# Tuning an antibody Fv against a MafI family immunity protein

A phenylalanine on one of the target's helices, surrounded by loops from both antibody chains, was the landmark of this site. The target was a MafI family immunity protein from Hymenobacter, possibly a single domain of it.

Target: MRHRLKEWLGPDKSGVLVKQLLVEAERLGLPSRDTTIAQEYLDYAEWGLAFEHIVTQIFEYAISLTASFYEQVEVCAESMKMPPEAYSILLLLVKK

Starting Fv: VH: EVQLVQSGAEVKKPGESLRISCKGSGYRFGYENMEWVRQMPGKGLEWMGDIDTFDLETNYSPSFQGHVTISADKSISTAYLQWSSLKASDTAMYYCARKKYFLLRQFDYWGQGTLVTVSS VL: DIVMTQTPLSLPVTPGEPASISCKSSQSLYHEKLQIDGLTWYLQKPGQSPQLLIYWASNRVSGVPDRFSGSGSGTDFTLKISRVEAEDVGVYYCQNTYYGPRTFGQGTKLEIK

Co-folded model of the target and the binder:
Amino acid sequence: MRHRLKEWLGPDKSGVLVKQLLVEAERLGLPSRDTTIAQEYLDYAEWGLAFEHIVTQIFEYAISLTASFYEQVEVCAESMKMPPEAYSILLLLVKK
Amino acid sequence: EVQLVQSGAEVKKPGESLRISCKGSGYRFGYENMEWVRQMPGKGLEWMGDIDTFDLETNYSPSFQGHVTISADKSISTAYLQWSSLKASDTAMYYCARKKYFLLRQFDYWGQGTLVTVSS
Amino acid sequence: DIVMTQTPLSLPVTPGEPASISCKSSQSLYHEKLQIDGLTWYLQKPGQSPQLLIYWASNRVSGVPDRFSGSGSGTDFTLKISRVEAEDVGVYYCQNTYYGPRTFGQGTKLEIK
Repeated sequence: MRHRLKEWLGPDKSGVLVKQLLVEAERLGLPSRDTTIAQEYLDYAEWGLAFEHIVTQIFEYAISLTASFYEQVEVCAESMKMPPEAYSILLLLVKK
Repeated sequence: EVQLVQSGAEVKKPGESLRISCKGSGYRFGYENMEWVRQMPGKGLEWMGDIDTFDLETNYSPSFQGHVTISADKSISTAYLQWSSLKASDTAMYYCARKKYFLLRQFDYWGQGTLVTVSS
Repeated sequence: DIVMTQTPLSLPVTPGEPASISCKSSQSLYHEKLQIDGLTWYLQKPGQSPQLLIYWASNRVSGVPDRFSGSGSGTDFTLKISRVEAEDVGVYYCQNTYYGPRTFGQGTKLEIK
């Protein structure tokens, strides 16, 4: 009972969140090269690598973000227990 | 666990062709750029160019444009540097390097180098 | 092409003393939108492949001792070693890592005197 990882948001839950993040990243202009790479990481259940690839390439391309997208980044990172330092530089790209 | 293993040393004559290789392992090859760097004997590092191993697009230093060809074969995780006609001035150590940037962590892995000697 | 100019080219240092290496680029390496400089420092120890020390002008790679520090912005950059140790000998290179051809500086050979 209890040792079932309650509320274990595990790879499947993080995978859903990172897949949703990828859809929105593509809408913001992440090139097909990088959406393909991120999707391949997701296909291998490498949610962390997919997330890191998405946020790093957003930064490298200097893609302008919405506050809503940044909140999605935070949700994805929290689900995988990543520290804010993994993505907080992206605040520079949030409009307004 | 990430390794870049380069082909062995070469001794060639001017005018000969040559292709040297750099095989990557321990990571997904087609997701990372691969660079080539020359170091002439006793001299510094020179960036020659790179290849995006995903789409095989290349960028060359103007000093090397038209003098070398950079390519890759994703099916065997290997990048190549080749000359159609070597010159004595091509005598140097050649490194491949993989750069990877994540926001919290940067990685840089270099091959062991391939010594190319071109002499009459 | 962006020309990267290092000074000095040779740097003999007494162990325990500080060292400072200058790198100047012919054009700004500053990304205004990203607020970073595309300037990278490497060390090539004798007989070895180069190794990354510092990226974005001032960020140490994991495992690099904190006696190494990078500073500067735009066209003027500095690598400092607060106390040189024997293991620090080798040739230090700066590189343009965001704009055009990724040119290297000429190298600064650090030696113990």

All structures and binding outcomes here were computed, and none was measured. Numbering runs sequentially along each chain, with no antibody numbering scheme. Each trial was built on the working design, meaning the best one so far.

## Trial 1

The first pair was heavy-chain F54->S/light-chain K33->N. F54 lay against target R33, T36 and I37, while K33 touched target L93 and hydrogen-bonded to S64 and the A62 backbone.

Engineered into the working design, the pair greatly loosened predicted binding. No reliable pose emerged, though the shorter side chains plausibly fell short of both patches.

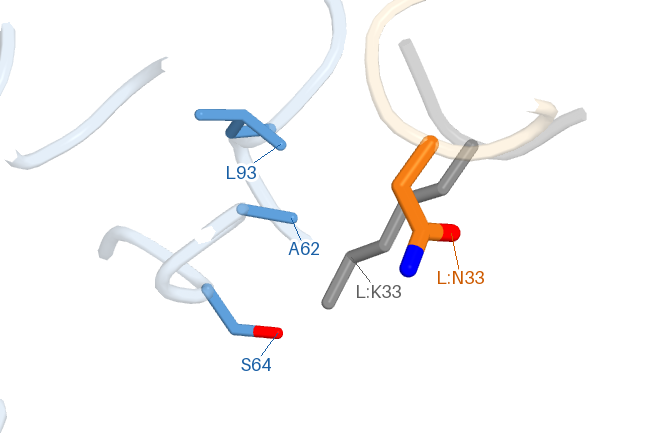
Light-chain K33->N overlaid on the earlier pose near target A62, S64 and L93, with the old side chain gray, the new one orange and target residues blue. Here and below, any dashes link polar atoms that lie close in one sampled model; a bond that most other predictions lack is treated as absent in the text.

## Trial 2

In heavy-chain Y101->R/light-chain I36->W, the tyrosine had grazed target T56 and E60, and the isoleucine had rested on target F59.

For predicted binding, this was severely detrimental. The model could not place the variant confidently, so crowding of F59 by tryptophan was only a guess.

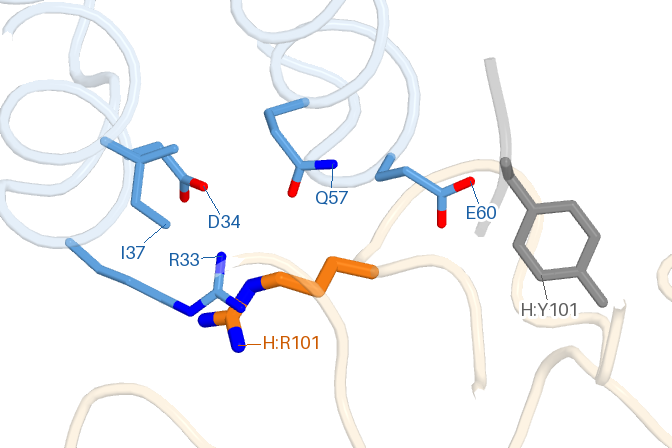
Heavy-chain Y101->R overlaid on the earlier pose near target I37, Q57 and E60.

## Trial 3

Next came heavy-chain L103->G/light-chain I36->F. L103, in CDR-H3, occupied a largely hydrophobic patch of target V55, T56, F59, A86, I89 and L90, and I36 also met F59.

The variant was expected to bind far more weakly, and its pose was uncertain. Glycine may have left the patch empty, but the added bulk at light-chain 36 was equally suspect.

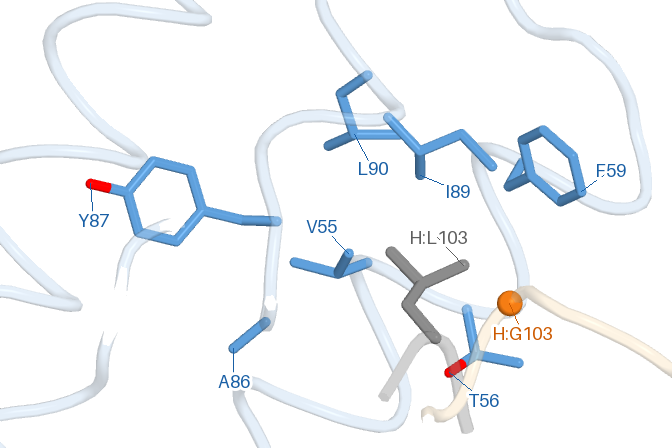
Heavy-chain L103->G with target V55, T56, F59, A86, I89 and L90.

## Trial 4

Heavy-chain D52->E/F102->Q changed an aspartate salt-bridged to target R33 and a phenylalanine lying against target E52.

The modelled grip loosened, with no trustworthy pose to inspect. Glutamate kept the charge, so either its extra length or the polar glutamine may have been responsible.

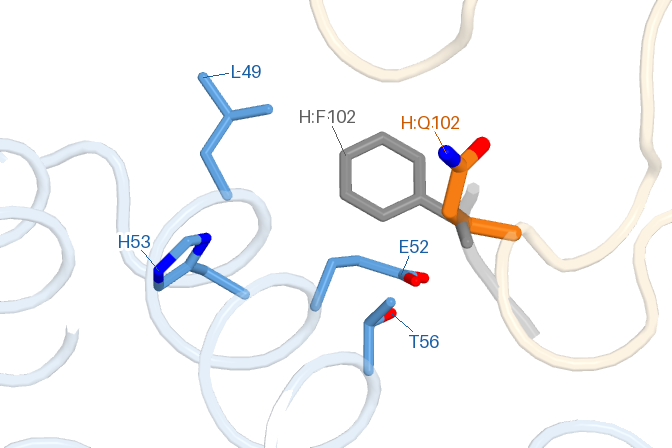
Heavy-chain F102->Q with target L49, E52, H53 and T56.

## Trial 5

Heavy-chain D55->E/Y101->L replaced an aspartate with no lasting target contact and the tyrosine skimming target T56 and E60.

These substitutions tightened predicted binding and entered the working design. E55 reached target R33, while L101 only brushed T56. A longer acid beside that arginine may have helped, although neither substitution was tested alone.

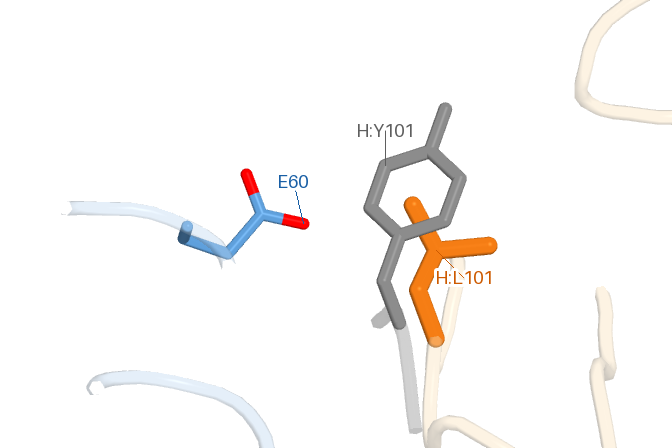
Heavy-chain Y101->L with target E60.

## Trial 6

Heavy-chain D52->Y/light-chain L34->N altered the salt-bridge partner of target R33 and a leucine touching target F59, A62 and L93.

The effect on computed binding was strongly detrimental. Y52 scarcely reached R33, and N34 left L93 but hydrogen-bonded to the F59 backbone. The pose shifted, pulling heavy-chain L103 off target V55, T56 and F59. A new bridge from heavy-chain E55 to R33 apparently could not compensate.

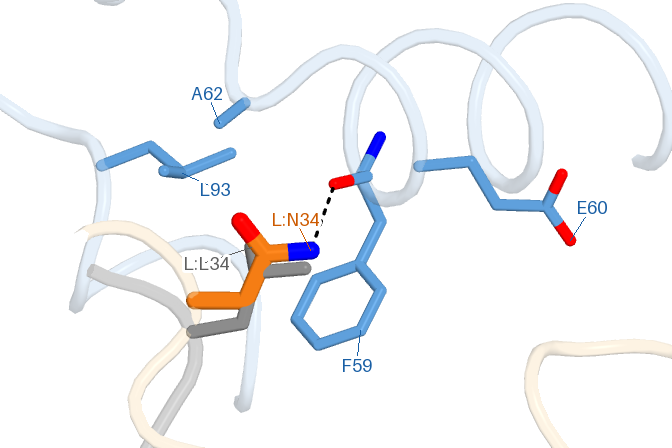
Light-chain L34->N with target F59, E60, A62 and L93.

## Trial 7

Light-chain L34->K/V61->A changed the same leucine, on target F59, A62 and L93, along with a CDR-L2 valine that made no stable contact.

The variant was predicted to bind more strongly and became the working design. K34 gave up L93 but kept F59 and A62, hydrogen-bonded to the F59 and E60 backbones, and formed a salt bridge with E60. Lysine suits such a spot, offering a greasy stem and a charged tip. Since A61 stayed out of contact, K34 was the likelier contributor.

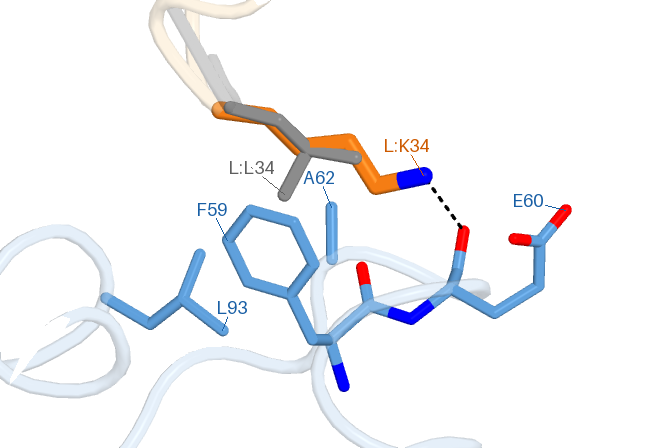
Light-chain L34->K with target F59, E60, A62 and L93.

## Trial 8

Heavy-chain D52->Q/E55->I removed both CDR-H2 acids that contacted target R33.

The predicted hold on the target weakened. Q52 touched R33 without a salt bridge, I55 made no lasting contact, and heavy-chain L103 slipped off target T56 and F59. The arginine probably needed a negative partner.

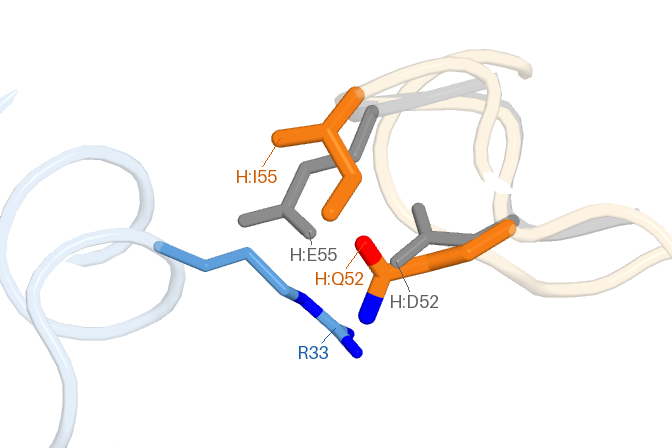
Heavy-chain D52->Q/E55->I with target R33.

## Trial 9

Heavy-chain R28->N/light-chain K34->L restored the leucine in place of the lysine bridging to target E60. R28 had been lying on target Y41 and Y44 and pairing with E46.

Built into the working design, the pair loosened modelled binding. N28 hydrogen-bonded to Y41, and L34 regained target L93, but both salt bridges disappeared. That fitted a useful role for K34 without isolating it.

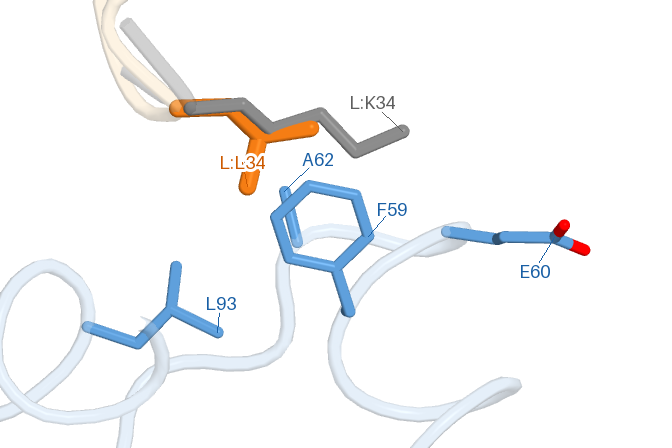
Light-chain K34->L with target F59, E60, A62 and L93.

## Trial 10

Heavy-chain L101->V/L103->S shortened the leucine on target T56 and the one on target V55, T56, F59, I89 and L90.

As far as predicted binding went, this was neutral, and it was not kept. V101 held T56, while S103 hydrogen-bonded to target E52 and touched A86. Heavy-chain L104 picked up target Y87 and I89. These new contacts seemingly offset the lost packing.

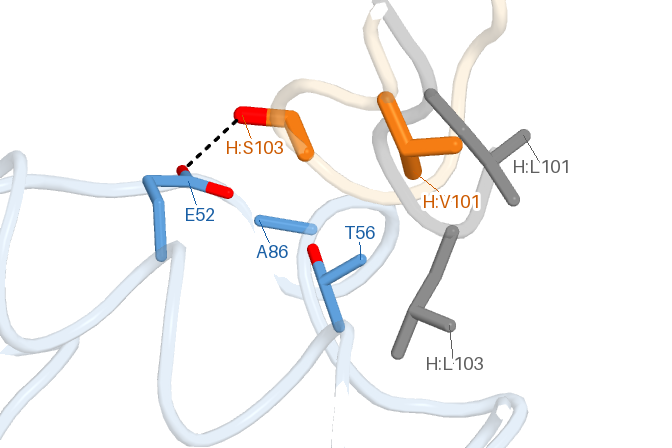
Heavy-chain L103->S/L101->V with target E52, T56 and A86, the old binder overlaid on the new pose.

## Trial 11

Heavy-chain Y31->F/F54->L trimmed two aromatics. Y31 sat on target I37, E40 and Y41 and hydrogen-bonded to E40, while F54 covered target R33, T36 and I37.

Weaker binding was predicted. F31 kept its packing but lacked the hydroxyl for E40, and L54 lost T36. Either loss could have mattered, even though heavy-chain R28 gained a bridge to E40.

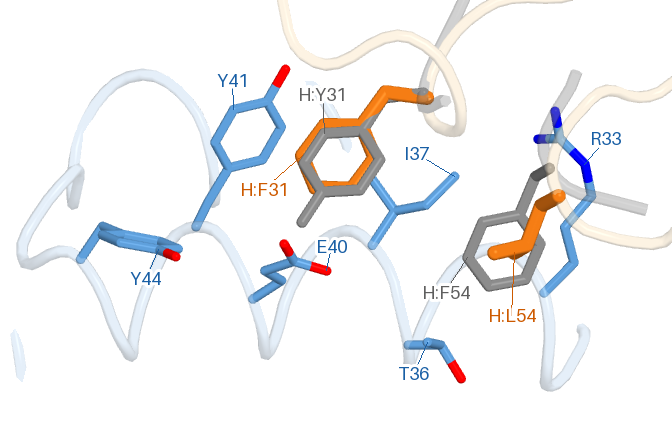
Heavy-chain Y31->F/F54->L with target R33, T36, I37, E40 and Y41.

## Trial 12

Heavy-chain D52->W/R105->S replaced the salt-bridge partners of target R33 and target E52, respectively.

The computed grip loosened sharply. W52 merely lay against R33, and S105 made no stable contact. Losing both charge pairs was the likely cause.

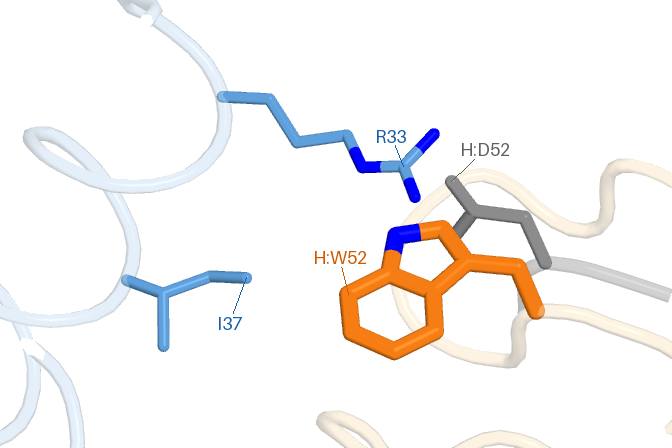
Heavy-chain D52->W with target R33 and I37.

## Trial 13

Heavy-chain F54->S/L103->W shrank the residue covering target R33, T36 and I37 and enlarged the one in the patch around target V55 and F59.

Together they weakened predicted binding. S54 hardly touched R33, and W103 moved to target F51, E52, M82 and A86. The tryptophan may have been too large for the original patch, though the missing ring at 54 could also explain the result.

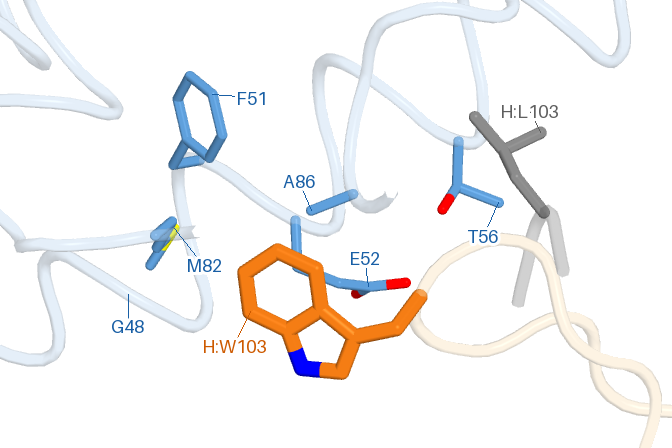
Heavy-chain L103->W with target F51, E52, M82 and A86, the old binder overlaid on the new pose.

## Trial 14

Heavy-chain R28->P/Y31->R changed the CDR-H1 arginine on target Y41, Y44 and E46 and the tyrosine on target I37, E40 and Y41.

In modelled binding terms the pair was neutral, so the working design stood. P28 lost contact, but R31 retained I37 and Y41, formed a salt bridge with E40, and hydrogen-bonded through its backbone to target R33. One change may have paid for the other.

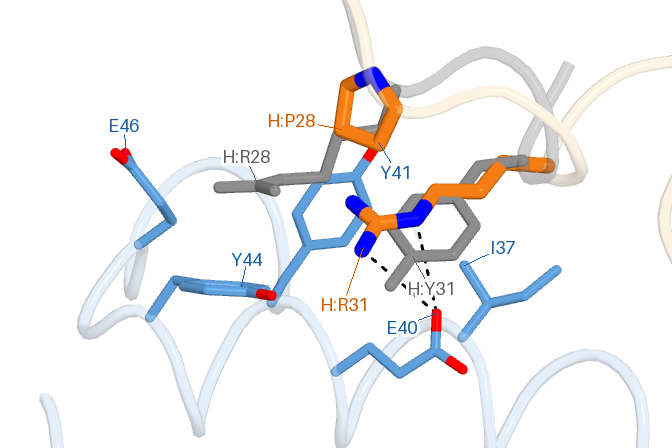
Heavy-chain Y31->R/R28->P with target I37, E40, Y41, Y44 and E46.

## Trial 15

Heavy-chain Y31->W/K100->M replaced the tyrosine hydrogen-bonded to target E40 and a lysine without lasting target contact.

The variant was expected to bind less well. Neither new residue held the target, and heavy-chain R28 lost target Y41 and E46. Tryptophan was probably too bulky here, although methionine could have affected CDR-H3 indirectly.

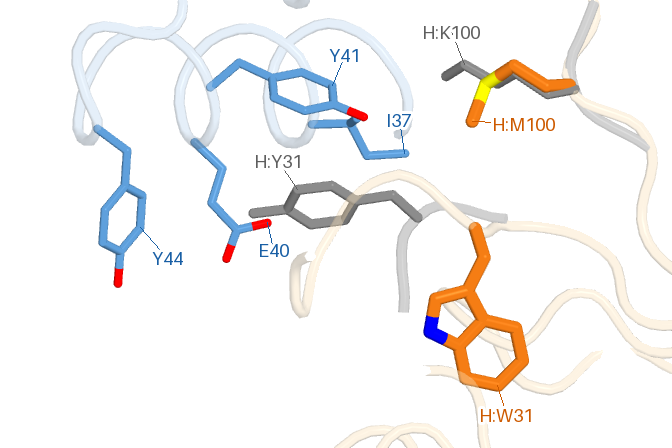
Heavy-chain Y31->W/K100->M with target I37, E40, Y41 and Y44.

## Trial 16

Heavy-chain Y31->H/F102->V again changed the partner of target E40, this time with the phenylalanine on target E52.

The predicted grip neither tightened nor loosened, and the pair was set aside. H31 touched target I37 and hydrogen-bonded to E40 and Y41, suggesting that other donors could stand in for tyrosine. V102 only grazed E52, and heavy-chain L104 took over target F59 from L103.

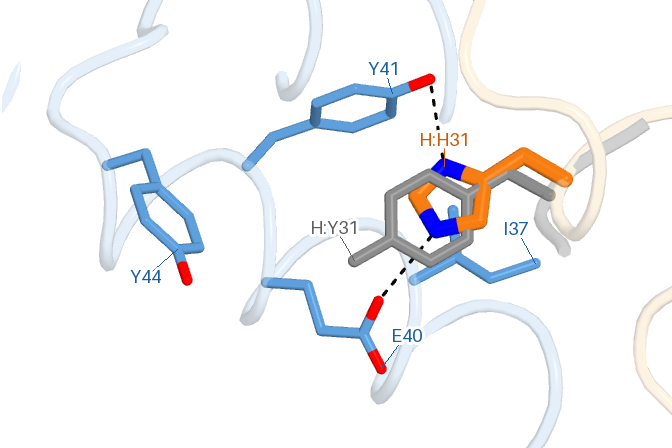
Heavy-chain Y31->H with target I37, E40, Y41 and Y44.

## Trial 17

Heavy-chain R28->S/light-chain I36->Y replaced the arginine on target Y41, Y44 and E46 and the isoleucine on target F59.

Introducing them loosened computed binding. S28 barely reached Y41. Y36 still met F59, but heavy-chain L103 lost target V55 and T56. Either the uncompensated loss of arginine or the aromatic bulk could have been at fault.

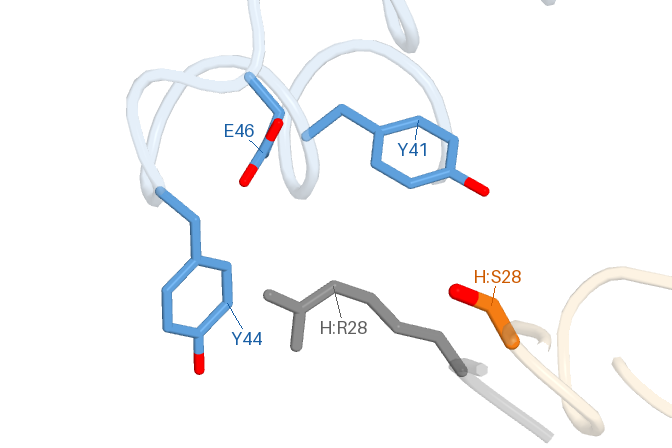
Heavy-chain R28->S with target Y41, Y44 and E46.

## Trial 18

Heavy-chain F102->I/L104->P changed the CDR-H3 residues resting on target E52 and on target E85 and A86, respectively.

For predicted binding this was beneficial, and both were kept. I102 held E52, P104 held E85, and heavy-chain L101 gained target E60. However, heavy-chain R28 lost its bridge to target E46 and L103 lost target L90, so contacts did not explain the gain. Proline may have stiffened the loop in a suitable shape.

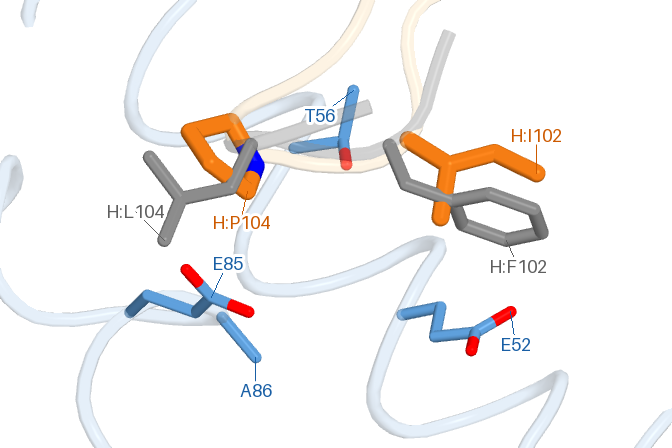
Heavy-chain L104->P/F102->I with target E52, T56, E85 and A86.

## The final design

The best design carried heavy-chain D55->E/Y101->L/F102->I/L104->P and light-chain L34->K/V61->A. It was predicted to bind far better than the start, with a confidently modelled interface.

Final Fv: VH: EVQLVQSGAEVKKPGESLRISCKGSGYRFGYENMEWVRQMPGKGLEWMGDIDTFELETNYSPSFQGHVTISADKSISTAYLQWSSLKASDTAMYYCARKKLILPRQFDYWGQGTLVTVSS VL: DIVMTQTPLSLPVTPGEPASISCKSSQSLYHEKKQIDGLTWYLQKPGQSPQLLIYWASNRASGVPDRFSGSGSGTDFTLKISRVEAEDVGVYYCQNTYYGPRTFGQGTKLEIK

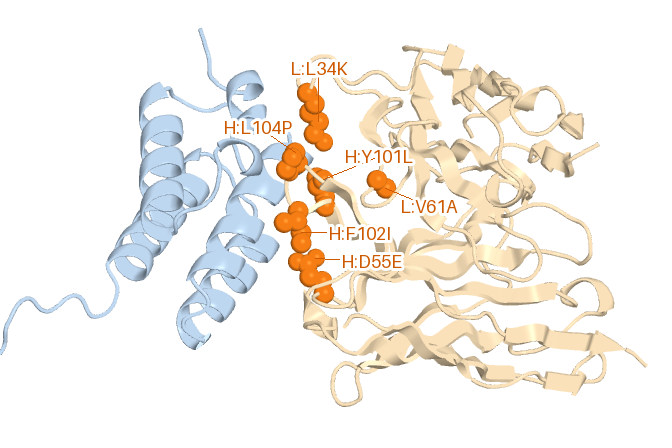
The final complex, with the target pale blue, the binder pale orange and side chains that differ from the start as orange spheres.

## What this target wants

Substitutions came in pairs, so these preferences are inferences. Around target R33, the predictions favored heavy-chain D52 for the salt bridge, with E55 alongside and F54 covering T36 and I37. Target E40 favored a hydrogen-bond donor at heavy-chain 31, whether tyrosine, histidine or arginine. Heavy-chain R28 on target Y41 and Y44 was dispensable only when 31 became arginine.

Around target F59, they favored aliphatic side chains at heavy-chain 101 to 103 and light-chain 36, with proline at heavy-chain 104. Serine at 103 was tolerated when it found other contacts. Lysines suited the charged and polar edge, with light-chain K34 at target E60 and K33 at A62 and S64, while heavy-chain R105 was best left in place.

The predictions disfavored every variant that replaced heavy-chain D52 or F54, put an aromatic at light-chain 36, or placed phenylalanine or tryptophan at heavy-chain 31 or glycine or tryptophan at heavy-chain 103.